# Mutating an antibody Fv against a DUF2190 family protein

The target is a DUF2190 family protein from Alphaproteobacteria.

Target sequence: MKTYVQPGERITVTAAAAASAGDGVLIGNLFGVAFGDAEIGDSLTLATTGVYTMPKVSTDAFTVGAVAFWDDSNGVVTTDDDTGSNARIGLAVTAAGNPSASVNVRLDG

Starting Fv, with each chain numbered sequentially: VH: QVQLVQSGAEVKKPGSSVKVSCKASGGSLRRRAISWVRQAPGQGLEWMGGIFLVLDFTNYAQKFQGRVTITADESTSTAYMELSSLRSEDTAVYYCARDKGFLAALGFWGQGTLVTVSS VL: DIVMTQSPDSLAVSLGERATINCKSSQSLSYEGSEFADLAWYQQKPGQPPKLLIYWASIRASGVPDRFSGSGSGTDFTLTISSLQAEDVAVYYCQQDLNDTITFGQGTKVEIK

Co-folded model of the target and the binder:
Amino acid sequence: MKTYVQPGERITVTAAAAASAGDGVLIGNLFGVAFGDAEIGDSLTLATTGVYTMPKVSTDAFTVGAVAFWDDSNGVVTTDDDTGSNARIGLAVTAAGNPSASVNVRLDG
Amino acid sequence: QVQLVQSGAEVKKPGSSVKVSCKASGGSLRRRAISWVRQAPGQGLEWMGGIFLVLDFTNYAQKFQGRVTITADESTSTAYMELSSLRSEDTAVYYCARDKGFLAALGFWGQGTLVTVSS
Amino acid sequence: DIVMTQSPDSLAVSLGERATINCKSSQSLSYEGSEFADLAWYQQKPGQPPKLLIYWASIRASGVPDRFSGSGSGTDFTLTISSLQAEDVAVYYCQQDLNDTITFGQGTKVEIK
């Protein structure tokens, strides 16, 4: 099929900033989790689908099915859309209380 | 490269407190967890707790709840661990360690600080 | 609390031979459908801090020789040194980082036979 390029579950980009494995990375509206380490200018593979354990604002409480937003300035998941400034990245698939450090998020893809 | 440099060895009496410092260079403390891990002579590694500044989150191992306080000063890139009500079994080398990335294990370790508790 | 149990407690291996260290957790460290688990391996030489070898059960940290490999899933994990070198004499620890807490295995001492 000529229009098919790749599955889209993993996308390789050029790293615009240093990244460590497990980091959330937002490029415009493309969000993914880094599969490995990269320095600026390196190839970086992002997972764009699946469930990942991600850092969250410690006082934000998530219920299963709550919308997960990405605070890119702090590199964390939040319940706060910040008046549209925080991109939606997926849904919480486990409850995560106040306080706790992480939440499991199913990425929208 | 990230380097963690700890304060020097200390000798303490039972019942007193110790505060060990851990200064990071070559990287910020803010977006990575800093853990404190101790090792008694001839024994294994024991996690005491950690701090994650960007999350405003501090967590302690149950064994040390009430005796350990972990703090950090972002302006000086320094983390601290204070252990109170010292006993002889608290004699150990105390390490600070920074994770490599979220849930990607402790990639950077300080040189260790020997704390000796004796009468 | 997740208990991490290593075996053996000590191991003597001839130079150039394979060393195998096992680590068992009291609950699963894997996610369904994932190749990765929240499991790390560390090497500690006498008088030195621990050094990260393997994270996510199977990924070598930067600068770690390829003779070190990690495998396993669920509750059972293995560190393999394919051809033991003199500088590999150390104590090895597994470590989990699930639910905002960290626990280590008790350690495995590797010596030259």
């Amino acid at each position: 099929m000529k229009t098919y390029v790749q599955p889209g579950e993993r996308i390789t980009v050029t790293a615009a900033a240093a990244a460590s494995a497990g980091d959330g990375v937002l490029i415009g509206n493309l969000f993914g989790v880094a599969f490995g380490d990269a320095e600026i200018g390196d190839s970086l593979t992002l997972a764009t689908t699946g469930v990942y354990t991600m850092p969250k604002v410690s006082t934000d409480a998530f219920t299963v099915g709550a919308v997960a937003f990405w605070d890119d300035s702090n590199g964390v998941v939040t319940t706060d859309d910040d008046t549209g400034s925080n991109a939606r990245i997926g849904l919480a698939v486990t409850a995560a209380g106040n306080p706790s450090a992480s939440v499991n998020v199913r990425l929208d893809g | 490269q990230v380097q963690l440099v700890q304060s020097g060895a200390e000798v303490k009496k039972p019942g007193s407190s110790v505060k060990v410092s851990c200064k990071a260079s070559g990287g910020s403390l803010r977006r990575r967890a800093i853990s404190w891990v101790r090792q008694a002579p001839g024994q294994g590694l024991e996690w005491m707790g950690g701090i994650f500044l960007v999350l405003d989150f501090t967590n302690y191992a149950q064994k040390f709840q009430g005796r350990v306080t972990i703090t950090a000063d972002e302006s000086t890139s320094t983390a601290y661990m204070e252990l109170s009500s010292l006993r002889s079994e608290d004699t150990a080398v105390y390490y600070c360690a920074r994770d490599k990335g979220f849930l990607a294990a402790l990639g950077f370790w300080g040189q260790g600080t020997l704390v000796t508790v004796s009468s | 609390d997740i208990v991490m149990t290593q075996s053996p407690d000590s191991l003597a291996v001839s130079l150039g031979e394979r060393a195998t260290i096992n680590c068992k957790s009291s609950q699963s460290l894997s996610y369904e459908g994932s190749e990765f688990a929240d499991l790390a391996w560390y090497q500690q030489k006498p008088g030195q801090p621990p050094k990260l070898l393997i994270y996510w059960a199977s990924i070598r940290a930067s600068g770690v020789p390829d003779r070190f490999s990690g495998s396993g899933s669920g509750t059972d994990f293995t560190l393999t040194i394919s051809s033991l070198q003199a500088e590999d004499v150390a104590v090895y620890y597994c470590q989990q980082d699930l639910n905002d807490t960290i626990t280590f295995g008790q350690g495995t001492k590797v010596e030259i036979k």

All structures and changes in binding described here are computed, not measured.

## Heavy Thr54 and Met103, light Trp100

The starting design is the first template. Threonine in place of heavy Val54, methionine in place of heavy Leu103 and tryptophan in place of light Asp100 leave a much weaker predicted binder.

In the template, heavy Val54 rests on target Asn74 and heavy Leu103 on target Thr53, while light Asp100 grazes target residues 100 to 102. Tryptophan may be too bulky there, but the mutant has no reliable pose to check. The template stands.

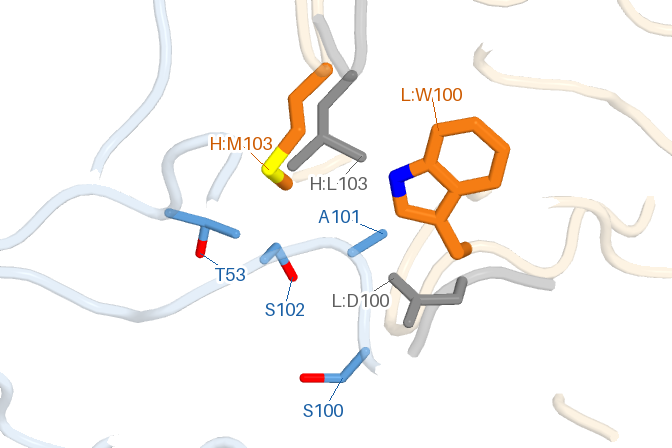
Light Asp100 to tryptophan and heavy Leu103 to methionine, with target Thr53 and Ser100 to Ser102; old side chains are gray, new ones orange and target residues blue. Dashes in these pictures mark polar contacts in a single prediction; the text counts only contacts that most of the models share.

## Heavy Arg100, Arg101 and Phe103

With arginine in place of both heavy Lys100 and Gly101, and phenylalanine in place of heavy Leu103, the modelled complex seems far more loosely bound.

Heavy Lys100 normally forms a salt bridge with target Asp37, and heavy Gly101 brushes target Ser20 and Ala21. Three larger side chains could crowd CDR-H3, though no dependable pose emerges. The template is unchanged.

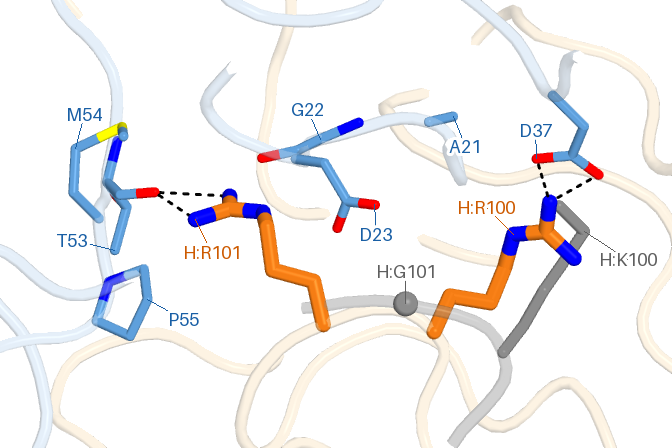
Heavy Lys100 and Gly101 to arginine, with target Ala21, Asp23 and Asp37.

## Heavy Ala54, light Phe38

For alanine in place of heavy Val54 and phenylalanine in place of light Asp38, predicted binding is essentially flat.

Alanine still touches target Asn74, so that contact does not need valine's branches. The phenylalanine reaches target Thr53, where aspartate had no steady partner, yet the pair brings no net benefit and is not adopted.

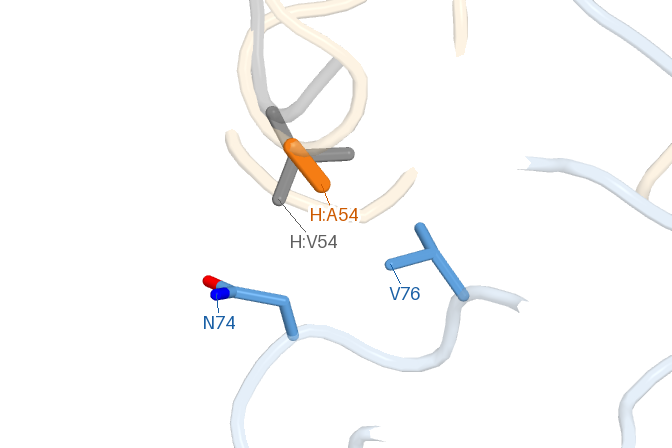
Heavy Val54 to alanine, with target Asn74 and Val76.

## Light Asn31, Val34 and Thr36

The light-chain mutant with asparagine in place of Tyr31, valine in place of Ser34 and threonine in place of Phe36 is modelled as a stronger binder.

Light Tyr31's hydrogen bond to target Thr53 disappears, as does light Glu35's salt bridge with target Arg10. In exchange, two previously idle positions engage: light Val34 lies against target Val51, Tyr52 and Asn104, and light Thr36 against target Phe35. Light Glu35 also gains a backbone hydrogen bond with target Val51. A closer, more nonpolar fit of CDR-L1 plausibly outweighs the losses. This mutant becomes the template.

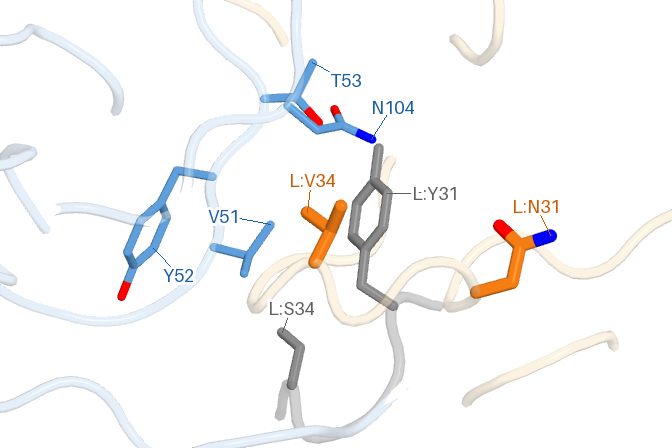
Light Ser34 to valine and Tyr31 to asparagine, with target Val51 to Thr53 and Asn104, the old binder overlaid on the new pose.

## Heavy Ala54 and Ala55, light Phe38

Alanine in place of both heavy Val54 and Leu55, with phenylalanine in place of light Asp38, gives a stronger predicted binder.

Heavy position 55 gives up leucine's contacts with target Pro55, Val76 and Ala101, but now hydrogen-bonds backbone to backbone with target Ser58. Light Phe38 again meets target Thr53, to which light Asn31 now hydrogen-bonds. A small side chain at heavy 55 may let CDR-H2 settle more comfortably. The other two mutations were neutral together earlier, but on a different template, so the credit remains uncertain. All three are carried forward.

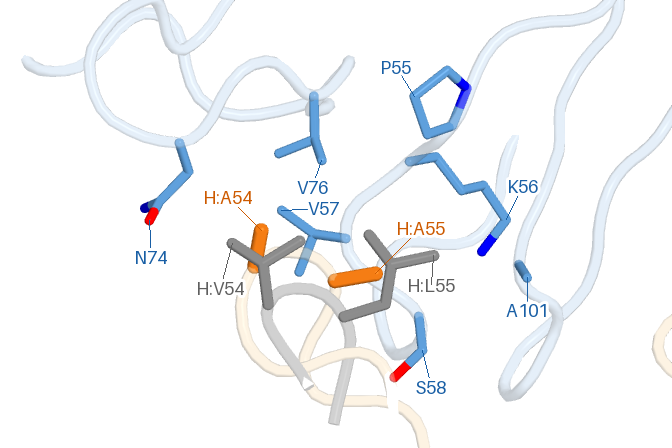
Heavy Leu55 and Val54 to alanine, with target Pro55, Ser58, Asn74 and Val76.

## Heavy Trp52 and Ser55

With tryptophan in place of heavy Phe52 and serine in place of heavy Ala55, the predicted complex seems much looser.

Serine adds hydrogen bonds to the target backbone at Lys56 and Ala101. However, tryptophan loses phenylalanine's contact with target Pro55, and heavy Arg30, Arg31 and Ala54 lose interactions with target Asn74. The new bonds apparently cannot repay this disturbance, and the template is retained.

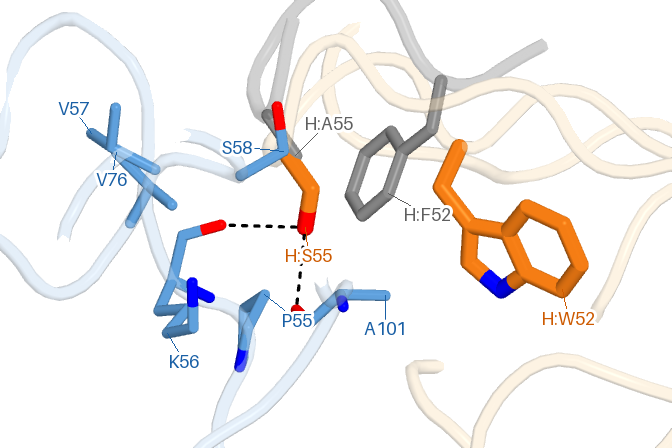
Heavy Ala55 to serine and Phe52 to tryptophan, with target Pro55, Lys56, Ser58 and Ala101.

## Heavy Met55 and Leu102, light Ile55

For methionine in place of heavy Ala55, leucine in place of heavy Phe102 and isoleucine in place of light Tyr55, predicted binding is sharply down.

Heavy Phe102 covers target Thr53, Met54, Pro55 and Ser102. Leucine shifts toward target Gly22, Val33 and Trp70, while heavy Arg32 and Lys100 lose their hydrogen bonds to target Ser20. The methionine and isoleucine both find contacts, but extra contacts seem a poor trade for a displaced CDR-H3. None of these mutations is kept.

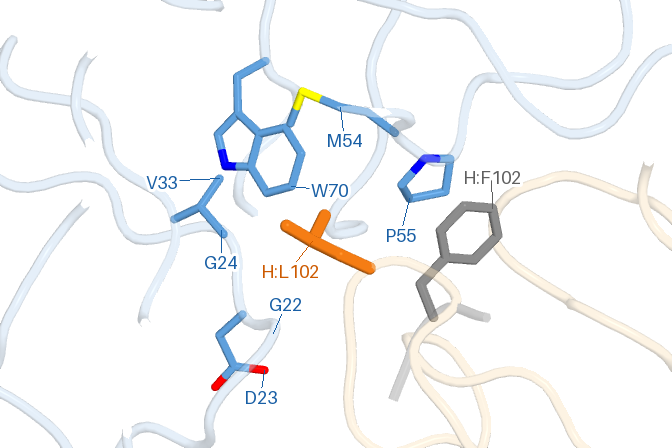
Heavy Phe102 to leucine, with target Gly22, Val33, Met54, Pro55 and Trp70.

## Heavy Ile102, light Lys31

The mutant with isoleucine in place of heavy Phe102 and lysine in place of light Asn31 is, in the model, a far weaker binder.

Isoleucine leaves the ring's patch for target Ala21, and heavy Leu103 slides toward the vacancy. The lysine loses asparagine's hydrogen bond to target Thr53. A branched side chain probably cannot reproduce the flat ring's fit, although either mutation could contribute. The template holds.

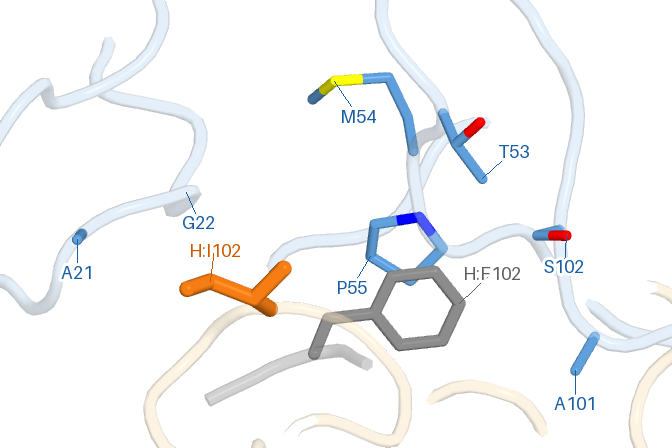
Heavy Phe102 to isoleucine, with target Ala21, Thr53 to Pro55 and Ser102.

## Heavy Tyr102, light Phe56

Tyrosine in place of heavy Phe102 and phenylalanine in place of light Trp56 leave a much weaker predicted binder.

Tyrosine keeps the original ring's partners, but the smaller light-chain ring no longer reaches target Ala21 and Gly22. That loss, or the cost of burying tyrosine's hydroxyl, could be responsible; this mutant cannot separate them. The template stays.

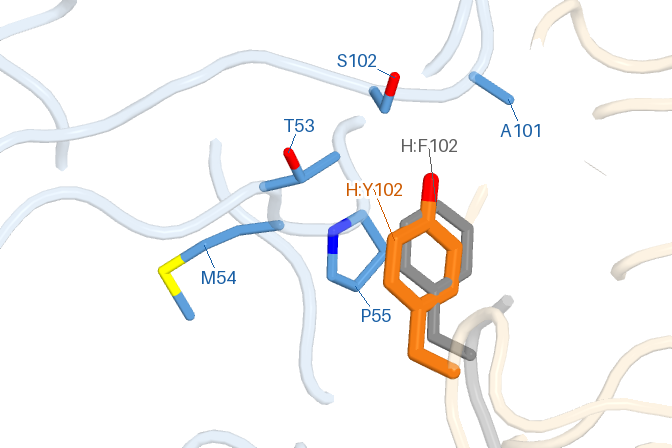
Heavy Phe102 to tyrosine, with target Thr53 to Pro55, Ala101 and Ser102.

## Heavy Lys103, light Tyr33

With lysine in place of heavy Leu103 and tyrosine in place of light Gly33, the modelled complex seems more tightly bound.

Lysine preserves the contact with target Thr53, presumably through its hydrocarbon stem. Where glycine only skimmed target Val51, tyrosine spreads over target Val93 and Thr94. This added surface may explain the gain despite several lost hydrogen bonds, though neither mutation is tested alone. Both enter the template.

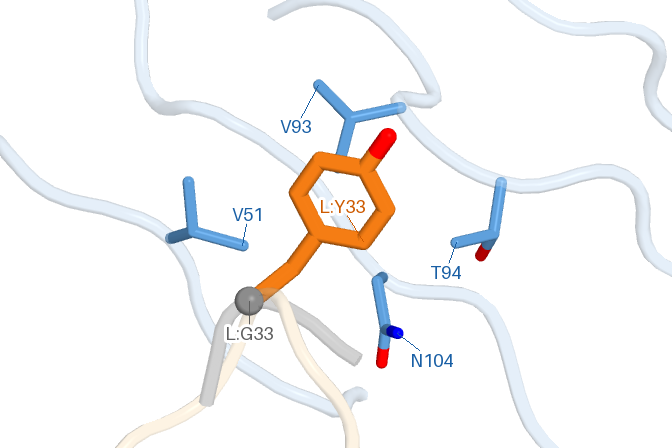
Light Gly33 to tyrosine, with target Val51, Val93, Thr94 and Asn104.

## Heavy Leu30 and Leu57, light Met55

For leucine in place of both heavy Arg30 and Phe57, with methionine in place of light Tyr55, predicted binding is down.

Heavy Leu30 cannot make arginine's hydrogen bond to target Asn74. Heavy Leu57 keeps target Ser58 and Ala101 but misses Pro99 and Ser100, which the broader ring reached. Light Met55 loses an already faint contact. These losses probably add up, and the template is unchanged.

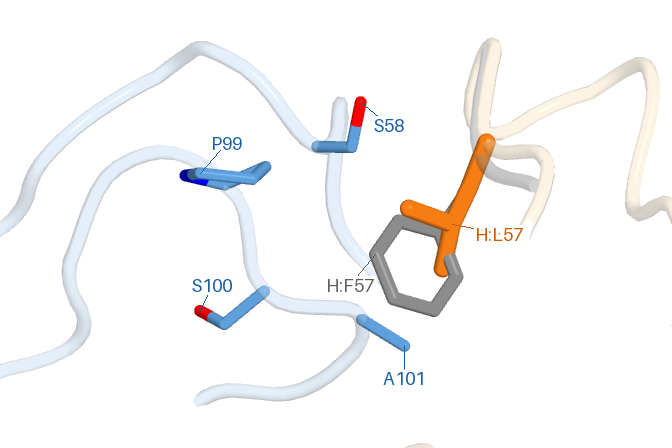
Heavy Phe57 to leucine, with target Ser58 and Pro99 to Ala101.

## Heavy Leu57, light Arg38 and His100

The mutant with leucine in place of heavy Phe57, arginine in place of light Phe38 and histidine in place of light Asp100 is modelled as a far weaker binder.

Leucine again misses target Pro99 and Ser100. Arginine scarcely reaches target Thr53, which also loses heavy Lys103. Histidine touches the target but forfeits aspartate's hydrogen bond to the backbone of target Ala101. The steeper fall than in the previous mutant suggests a cost from the light-chain mutations. The template remains.

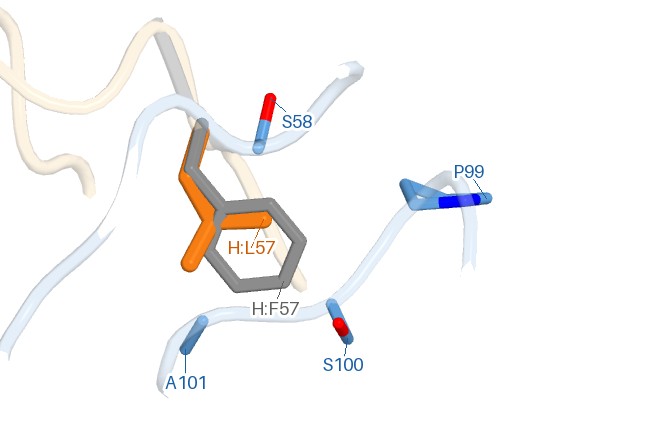
Heavy Phe57 to leucine in this mutant, with target Ser58, Pro99, Ser100 and Ala101.

## Heavy Lys55 and Asp57, light Phe33

Lysine in place of heavy Ala55, aspartate in place of heavy Phe57 and phenylalanine in place of light Tyr33 leave a much weaker predicted binder.

No trustworthy pose is found. Two charges now occupy positions that lay against uncharged target residues around Ser58 and Pro99, plausibly a greater disruption than removing tyrosine's hydroxyl. The mutant is set aside.

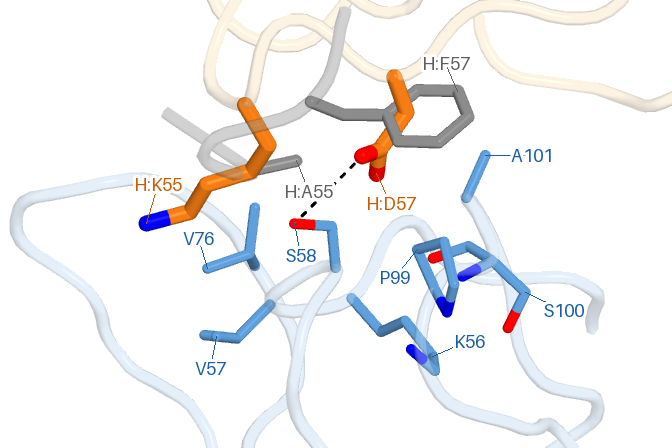
Heavy Phe57 to aspartate and Ala55 to lysine, with target Lys56, Ser58 and Pro99 to Ala101.

## Heavy Leu55 and Val102, light Trp34

With leucine in place of heavy Ala55, valine in place of heavy Phe102 and tryptophan in place of light Val34, the predicted complex seems far more loosely bound.

The pose is again unresolved. Leucine was accommodated in the starting design, so suspicion falls more on losing the heavy-chain ring or forcing tryptophan against target Val51 and Tyr52. The template stands.

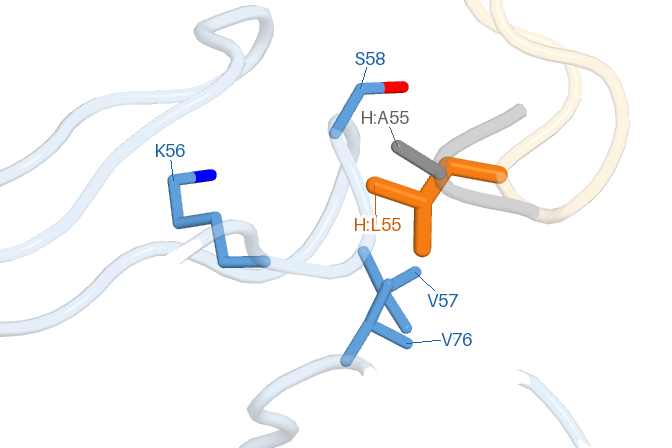
Heavy Ala55 to leucine, with target Lys56 to Ser58 and Val76, the mutant overlaid on the template's pose.

## What the target asks of a binder

The best design carries heavy Ala54, Ala55 and Lys103 with light Asn31, Tyr33, Val34, Thr36 and Phe38. It is predicted to bind far better than the start, through a confidently modelled interface.

Final sequence: VH: QVQLVQSGAEVKKPGSSVKVSCKASGGSLRRRAISWVRQAPGQGLEWMGGIFLAADFTNYAQKFQGRVTITADESTSTAYMELSSLRSEDTAVYYCARDKGFKAALGFWGQGTLVTVSS VL: DIVMTQSPDSLAVSLGERATINCKSSQSLSNEYVETAFLAWYQQKPGQPPKLLIYWASIRASGVPDRFSGSGSGTDFTLTISSLQAEDVAVYYCQQDLNDTITFGQGTKVEIK

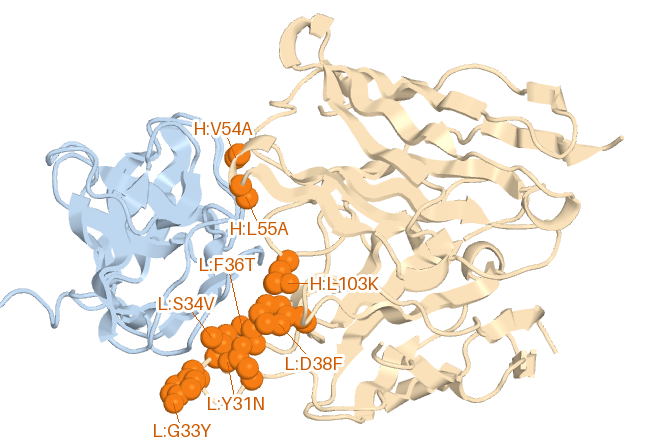
The final complex, with the target pale blue, the binder pale orange and the mutated side chains as orange spheres.

The predictions favor aromatic rings over the target's uncharged patches: heavy Phe102 on target Thr53 to Pro55, heavy Phe52 on target Pro55, heavy Phe57 on target Pro99 to Ala101, light Trp56 on target Ala21 and light Tyr33 on target Val93 and Thr94. They favor compact side chains at heavy 55, whose backbone bonds to target Ser58, and at light 34, beside target Val51 and Tyr52.

Polar partners complete the modelled interface. Heavy Arg32 and Lys100 pair with target Asp23 and Asp37, heavy Arg30 and Arg31 hydrogen-bond along target Asp72 to Asn74, and light Asp100 bonds to the backbone of target Ala101.

The predictions argue against replacing heavy Phe102 or Phe57, enlarging heavy Ala55, or putting charges into that part of CDR-H2. Because every mutant combines mutations, these are recurring associations rather than isolated effects.